# Designing a minibinder against FrrB

The target was FrrB from Bacteroidota: MKKIKLFIVLFTVSSAVSGIKGQEVTVSAGADIVSSYIWRGLYSGPASVQPGISLSAGNFSVGAWGSTSFDSSWREFDLYAGYSIGNFSVLVTDYFFPRDLPSGEGSGYFDYSEHVFEATLGYSFGEVFPLSLAWNTNFAGDDDYSSYFEASYTLPVRSVNIDLILGATPWEGAYSDGFALINASIKASKEITITDSFSLPVFTQAILNPDTKDVFLVFGMSF

The starting minibinder was: MEEIELTSEDFTLRFILKKKKKRRLVTAKGDDGKSHRAKIIREPDKITVIFLNNGKVKEFELE

The predicted pose of the binder on its target:
Amino acid sequence: MKKIKLFIVLFTVSSAVSGIKGQEVTVSAGADIVSSYIWRGLYSGPASVQPGISLSAGNFSVGAWGSTSFDSSWREFDLYAGYSIGNFSVLVTDYFFPRDLPSGEGSGYFDYSEHVFEATLGYSFGEVFPLSLAWNTNFAGDDDYSSYFEASYTLPVRSVNIDLILGATPWEGAYSDGFALINASIKASKEITITDSFSLPVFTQAILNPDTKDVFLVFGMSF
Amino acid sequence: MEEIELTSEDFTLRFILKKKKKRRLVTAKGDDGKSHRAKIIREPDKITVIFLNNGKVKEFELE
Repeated sequence: MKKIKLFIVLFTVSSAVSGIKGQEVTVSAGADIVSSYIWRGLYSGPASVQPGISLSAGNFSVGAWGSTSFDSSWREFDLYAGYSIGNFSVLVTDYFFPRDLPSGEGSGYFDYSEHVFEATLGYSFGEVFPLSLAWNTNFAGDDDYSSYFEASYTLPVRSVNIDLILGATPWEGAYSDGFALINASIKASKEITITDSFSLPVFTQAILNPDTKDVFLVFGMSF
Repeated sequence: MEEIELTSEDFTLRFILKKKKKRRLVTAKGDDGKSHRAKIIREPDKITVIFLNNGKVKEFELE
């Protein structure tokens, strides 16, 4: 029932705070290292480090996430806020891609026209049926209102989780020039035990974008 | 609805520009064989293209 992930929780550094009913505060911080940054079937960058931090209290969460390729070709800084109740979730994401601006103007972070805002509606059937659905739409900063739907099915096999993922875009926008299936992937995830008190989450993912006719194989690990 | 070809030092992209849409995100495959993602900002007198894959910006004057 905490399986409705608000998507970008890298580590959970949690200690239950005794005596707070229904208002446990969880702080998560960490980073992923990935061999390539593929996002919703789209190539975004080569090998990257992806730090993140999140705070959760009750049904509410807020966080920051970024991605910087080791060659600095892709830079991204996102803020998000989410709410989950039962099997349903809502997330709002503020996408920002730093760029060099004229002298004295900085990266443009405080210029709202440099941002793209997205709303995500999520539904998970939970343990009854390990299917998760998400609908994502850019509602500001993108006049196409670019949208992406994803279905993910989880198959736990011993110590490995297998996720089967399909994603599509319904109309012309950031993902394609019309309706298209853009993400068909299989992700295998596992925790490698290093010590009694430290395990290393890793994954391998094979990704097909049938629209662009691209294939990717990605390895990642989380700290 | 104008088709625009944008040339960078390393690749060329083609996409359709729409007069009523001021800000778009696009994904296009360049002649380098790689997918490139860009933000397009159209103003009455110029078009600004921000390439997300390298952070470079190009401006083009209109009329």

All the structures and binding effects described here came from computation, not from experiment.

## The acidic loop and the aromatic patch

The first variant, K21N+V57E, was predicted to destabilize the complex relative to the starting design, our initial reference. Binder loop residue K21 had formed a salt bridge with target D144, which the shorter, neutral asparagine only grazed. Binder E57 gained a salt bridge with target R99, but the trade apparently did not pay.

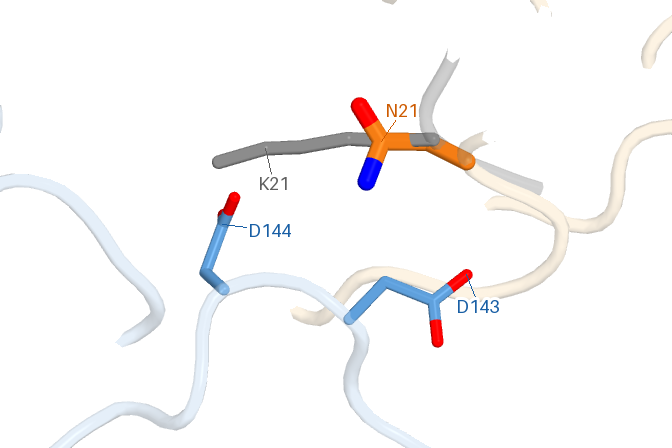
K21N is shown beside target D143 and D144, with the old side chain gray, the new one orange and target residues blue. Only one of the repeated predictions is pictured each time, with dashes for its possible hydrogen bonds; some don't hold up in repeat predictions, and the text doesn't count them.

L25V+L52F was expected to reduce affinity. On the binder's third strand, V25 lost leucine's contact with target V116 and the backbone hydrogen bond to target A174. In a binder loop, F52 lay against the target's aromatic W74 and F97, as leucine had.

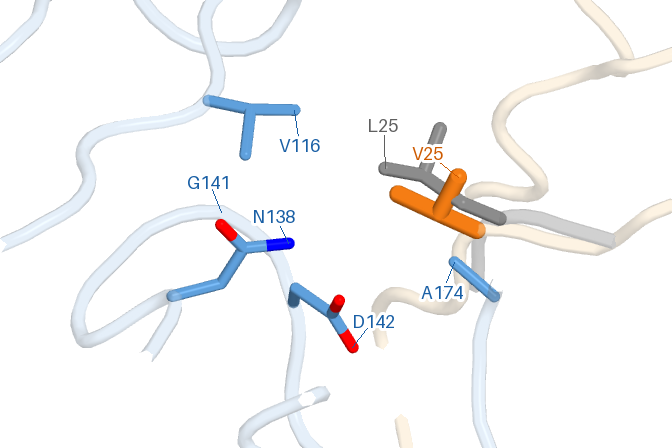
L25V is shown with target V116, D142 and A174.

L25V+T27S left predicted affinity about the same. Valine again fell short of target V116 but kept the backbone bond to target A174, and serine preserved threonine's hydrogen bond there. Smaller side chains seemed tolerable while this pairing held. The reference did not change.

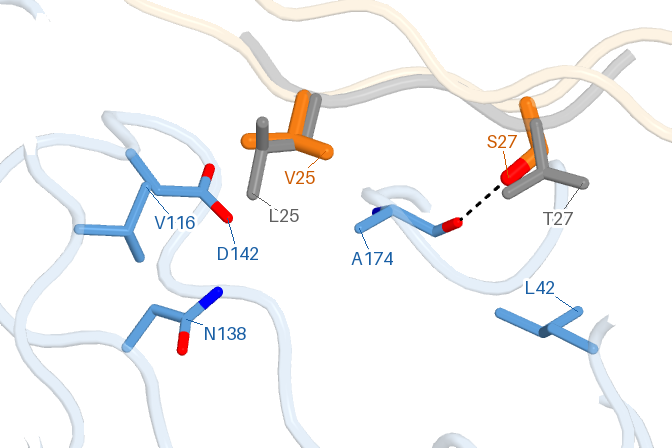
L25V+T27S appears with target L42, V116, D142 and A174.

I50V+L52Y was predicted to destabilize the complex. V50, on the binder's fifth strand, still rested against target R99, and binder Y52 still met target W74 and F97. The contacts did not explain the loss.

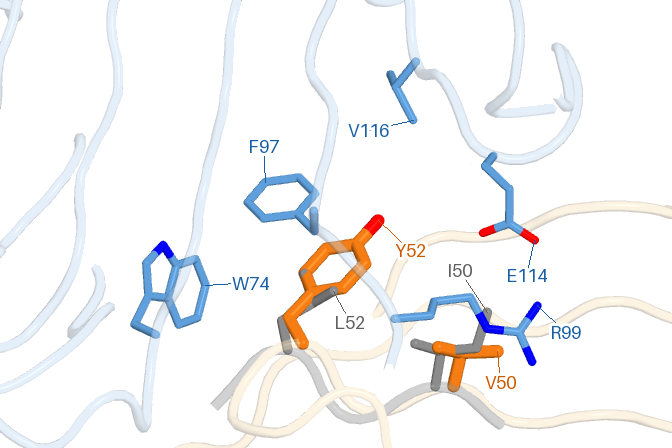
I50V+L52Y is drawn beside target W74, F97 and R99.

## Around target W74 and A174

T27W+N53R+G55E was expected to reduce affinity sharply. In the reference, binder T27 hydrogen-bonded to the backbone of target A174, and binder N53 leaned on target W74. The variant could not be placed reliably, so crowding by three larger side chains remained only a guess.

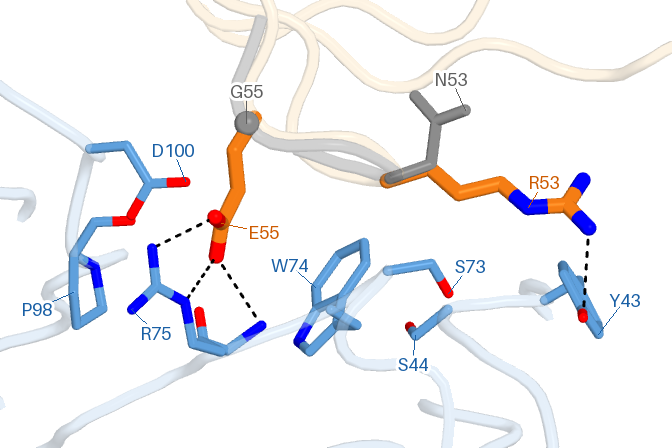
N53R and G55E are shown with target S73, W74, R75 and D100.

For L25R+L52M+N53Y, the prediction was a strongly destabilized complex, again without a trustworthy binding arrangement. Putting a charge where binder L25 had met the nonpolar target residues V116 and A174 may have been costly, but the three mutations could not be separated.

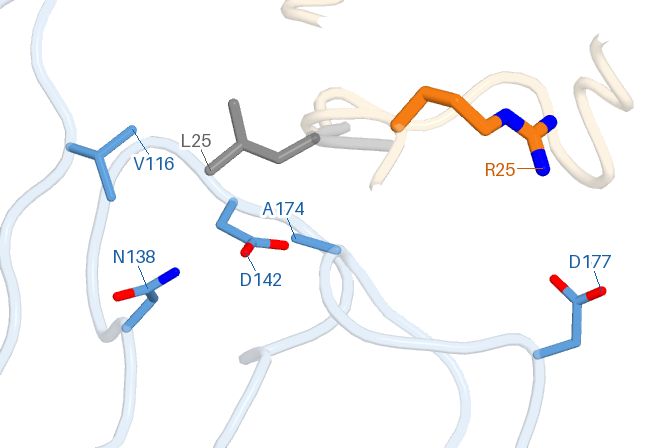
L25R appears among target V116, D142, A174 and D177.

K39R+N53G was predicted to stabilize the complex. On the binder's fourth strand, R39 replaced lysine's bond to the backbone of target E114 with a salt bridge to its side chain and a bond to the backbone of target S113, despite the like charge of target R99 nearby. Binder G53 gave up contact with target W74 and paired with the backbone of target R75, perhaps helped by glycine's flexibility. Both mutations entered the reference.

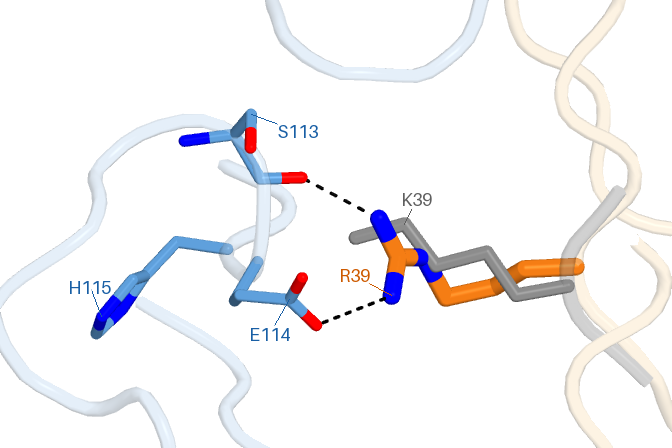
K39R is shown with target S113, E114 and H115.

Against this new reference, K21L+L25Y+L52F was expected to reduce affinity greatly. Both aromatic replacements kept their predecessors' partners, but binder L21 could not form the salt bridge to target D144, and binder K18 lost its bridge to target E172. The missing charge pairs offered one plausible explanation.

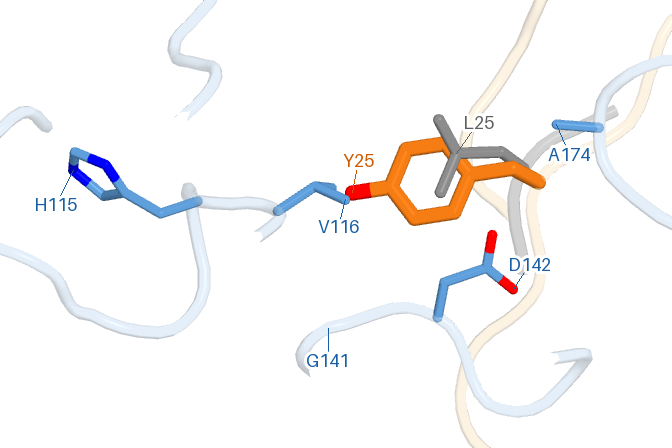
L25Y is drawn with target V116, D142 and A174.

K29T+N54Y+V57E was predicted to destabilize the complex. On the binder's third strand, T29 lost lysine's salt bridge to target D214 and its hydrogen bond to target T212. Binder Y54 shifted its backbone bond from target S73 to R75. Once more, a bridge from binder E57 to target R99 seemed unable to offset losses elsewhere.

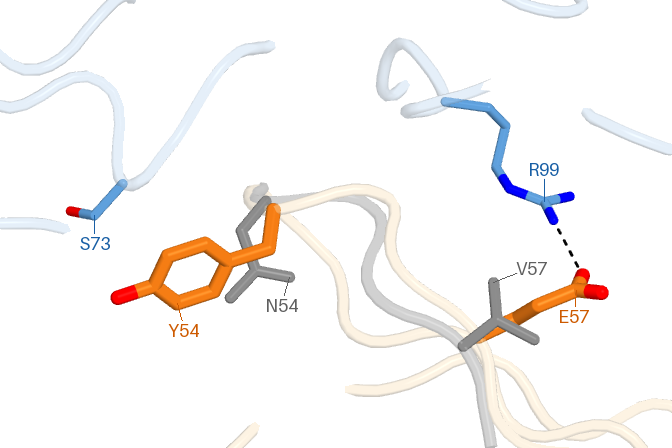
N54Y and V57E appear beside target S73 and R99.

## The strand along target D143 and its flanks

R23N+L25V+N54S was expected to enhance affinity. Binder N23 and V25 shed contacts with target S113, G141 and V116 while keeping their backbone bonds to target D143 and A174. The backbone of binder S54 bonded to target R75 instead of S73. Meanwhile, binder K18 exchanged its salt bridge with target E172 for a backbone hydrogen bond and reached target D177. The smaller side chains may have let the binder settle differently, though no single mutation could take the credit. All three were carried into the reference.

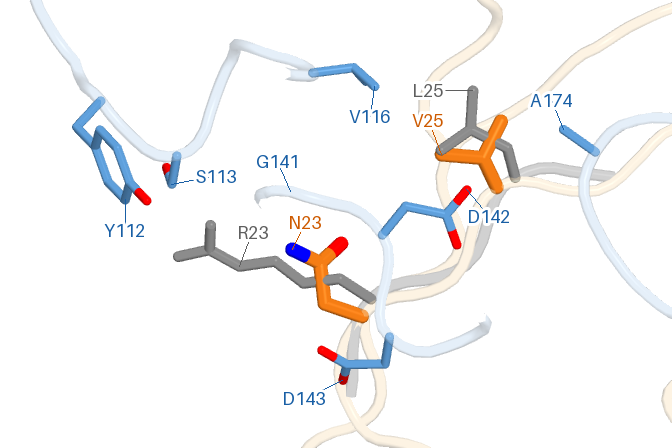
R23N and L25V are shown with target S113, V116, D143 and A174.

With K34L+L52F, predicted affinity hardly moved, and the reference stayed. L34, on the binder's fourth strand, lay against target Y43 as lysine had. Binder F52 reached target W74 and V116 as well as F97, but binder K19 lost a salt bridge to target D144, possibly cancelling any benefit.

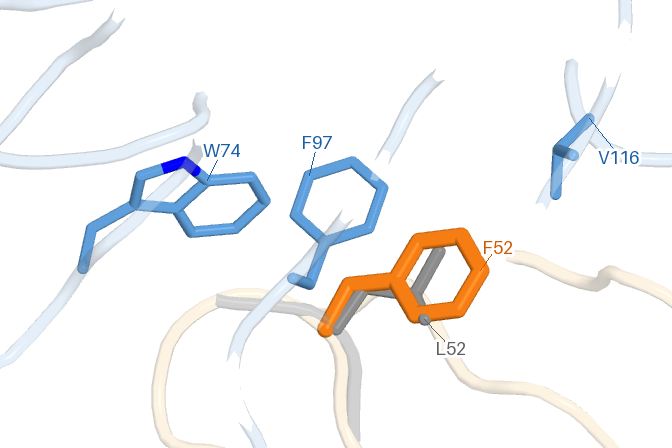
L52F is drawn among target W74, F97 and V116.

K21R+K29R was predicted to destabilize the complex. The arginines kept the salt bridges to target D144 and D214, but lost the lysines' hydrogen bonds to the target backbone at D143 and T212. This suggested that side-chain shape mattered along with charge.

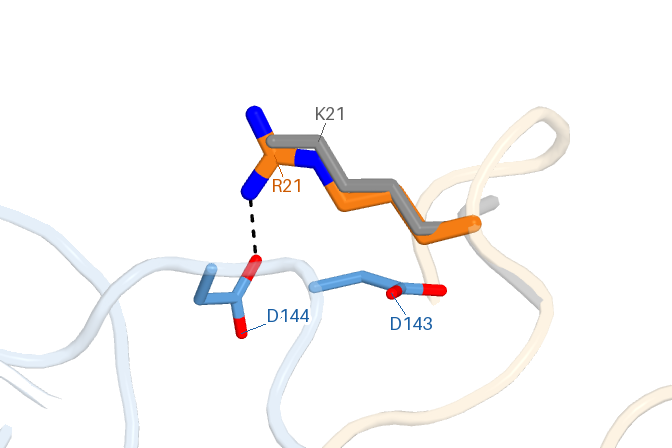
K21R appears next to target D143 and D144.

L17F+V26S made little difference to the modelled stability and was not kept. Before and after mutation, these binder strand positions only skimmed target E172, G173 and A174, which probably explained their tolerance.

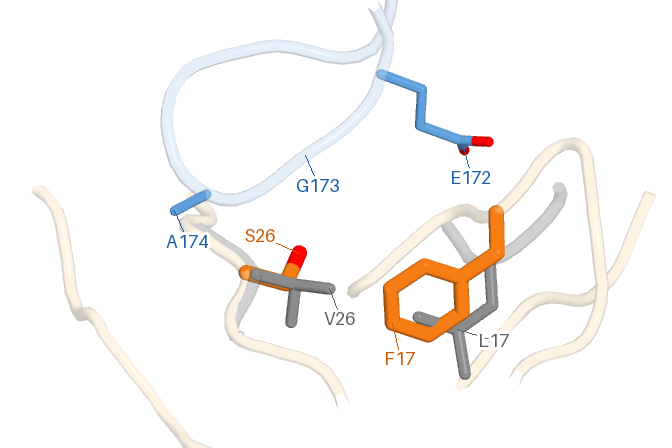
L17F+V26S is shown with target E172, G173 and A174.

## Target R99 and the loop from E172 to D177

A large reduction in affinity was expected from I50Q+S54V. Binder I50 had rested against target R99, whereas the polar glutamine bonded to the backbone of target F97. Binder V54 kept its backbone bond to target R75. Lost nonpolar packing was a plausible cause, although binder K18 also lost contacts with target D177.

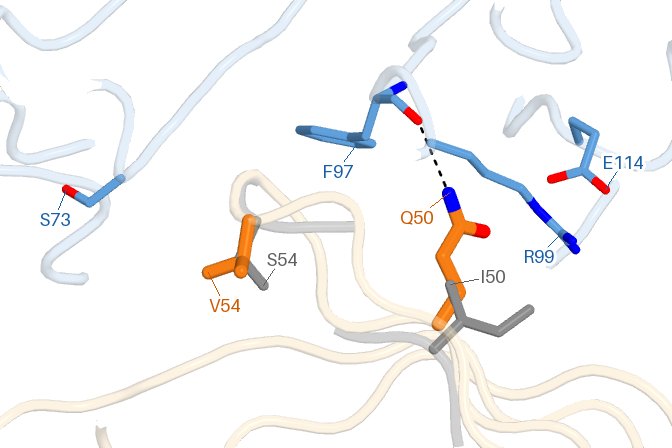
I50Q+S54V is drawn with target S73, F97 and R99.

T27Y+I50W was predicted to destabilize the complex. Binder Y27 left target A174 and Y175 for L42, Y43 and T212, while binder W50 touched target E114 as well as R99. The large rings may have displaced the binder, since its K18 lost hydrogen bonds to target E172 and D177.

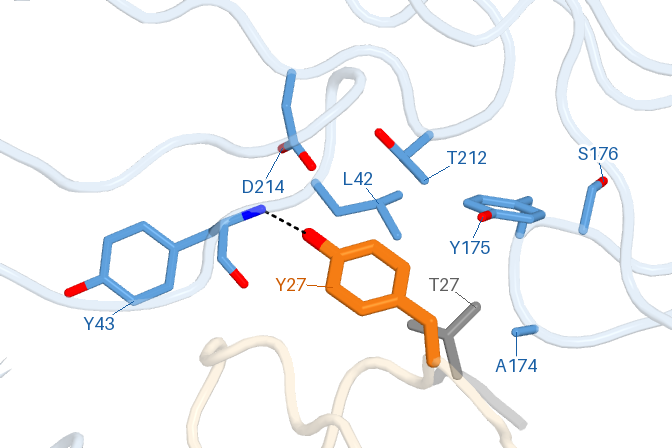
T27Y appears with target L42, Y43, A174, Y175 and T212.

K19P+K29R+L52F was expected to reduce affinity. Proline in the binder loop removed K19's salt bridge to target D144 and its contact with target E172, and binder R29 again missed the backbone of target T212. The added contact between binder F52 and target W74 apparently could not compensate.

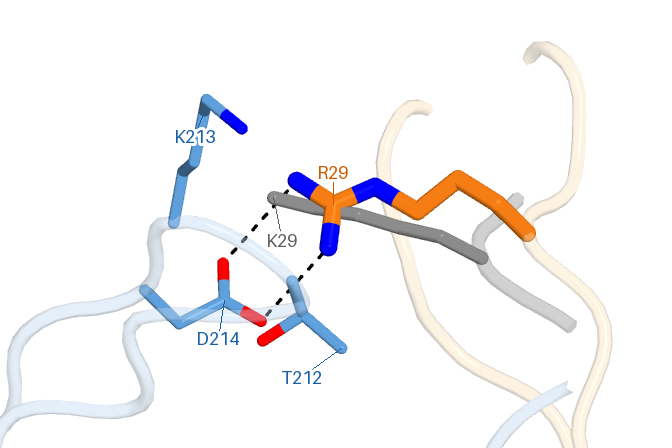
K29R is shown beside target T212, K213 and D214.

A destabilized complex was predicted for K18Y+L52Y. Binder Y18 hydrogen-bonded to target E172 but, being neutral, lost the salt bridge to target D177, and neighbouring binder K19 let go of target D144. Binder Y52 gained contact with target W74, seemingly too little to make up for this.

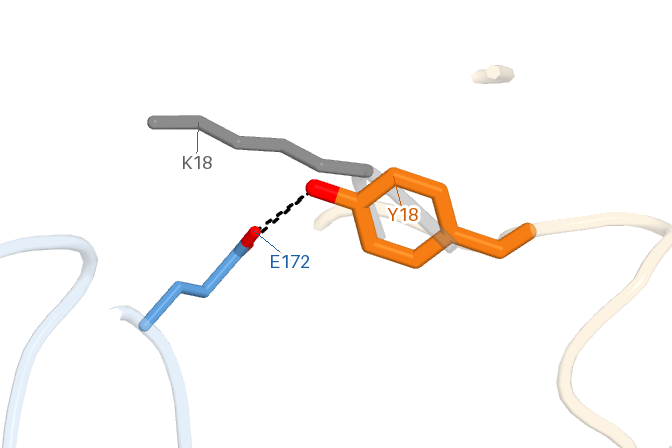
K18Y is shown with target E172, the old binder superimposed on the new pose.

K19L+R39K+I50V was expected to reduce affinity. Binder L19 made no lasting contact, forfeiting the salt bridge to target D144. Binder K39 kept the bonds to the target backbone at H115 and G141 and added one at S113, and binder V50 still met target R99. The lost charge was a likely contributor, though binder K18 also lost hydrogen bonds.

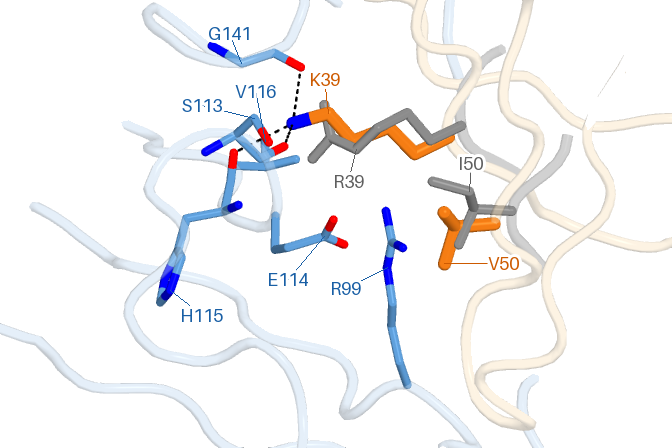
R39K and I50V appear with target R99, S113, H115 and G141.

## The whole interface

The best design overall carried R23N+L25V+K39R+N53G+N54S. Together, these mutations were predicted to stabilize the complex relative to the start, with a confidently modelled interface.

Its sequence was: MEEIELTSEDFTLRFILKKKKKNRVVTAKGDDGKSHRARIIREPDKITVIFLGSGKVKEFELE

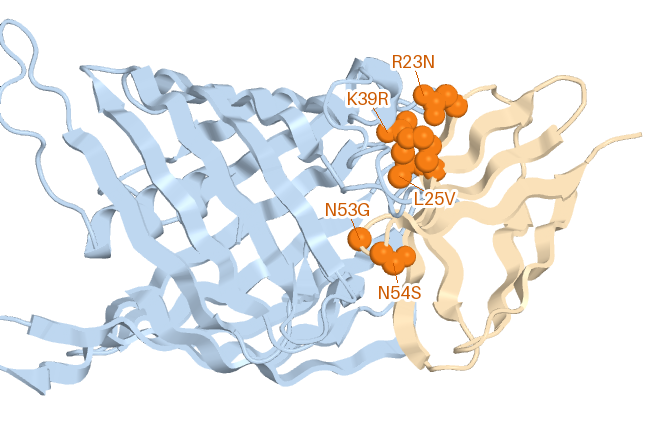
The whole final complex is shown with the target pale blue, the binder pale orange and the mutated side chains as orange spheres.

So what did FrrB want from a binder? The predictions favored positive side chains facing its acidic residues: binder K18 at target D177, binder K19, K21 and R24 around target D144 and E172, and binder K29 at target D214. Every variant that replaced one of these lysines fared worse, even with arginine, though each carried more than one mutation.

They also favored backbone hydrogen bonds, made by compact binder residues: N23 and V25 along target D143 and A174, and G53 and S54 at target R75. Binder R39 bonded to the target backbone, and binder R37, never varied, lay against target W39, L42 and W74. Medium-sized nonpolar side chains suited binder positions 50 and 52, with isoleucine against target R99 and leucine against target F97.

The choices to avoid, judging from these combined mutations, were bulky residues at binder positions 25 and 27, a polar one at 50, and giving up a lysine salt bridge for a new contact elsewhere. Aromatic rings at binder position 52 sometimes added contacts, but never appeared in a variant predicted to bind better.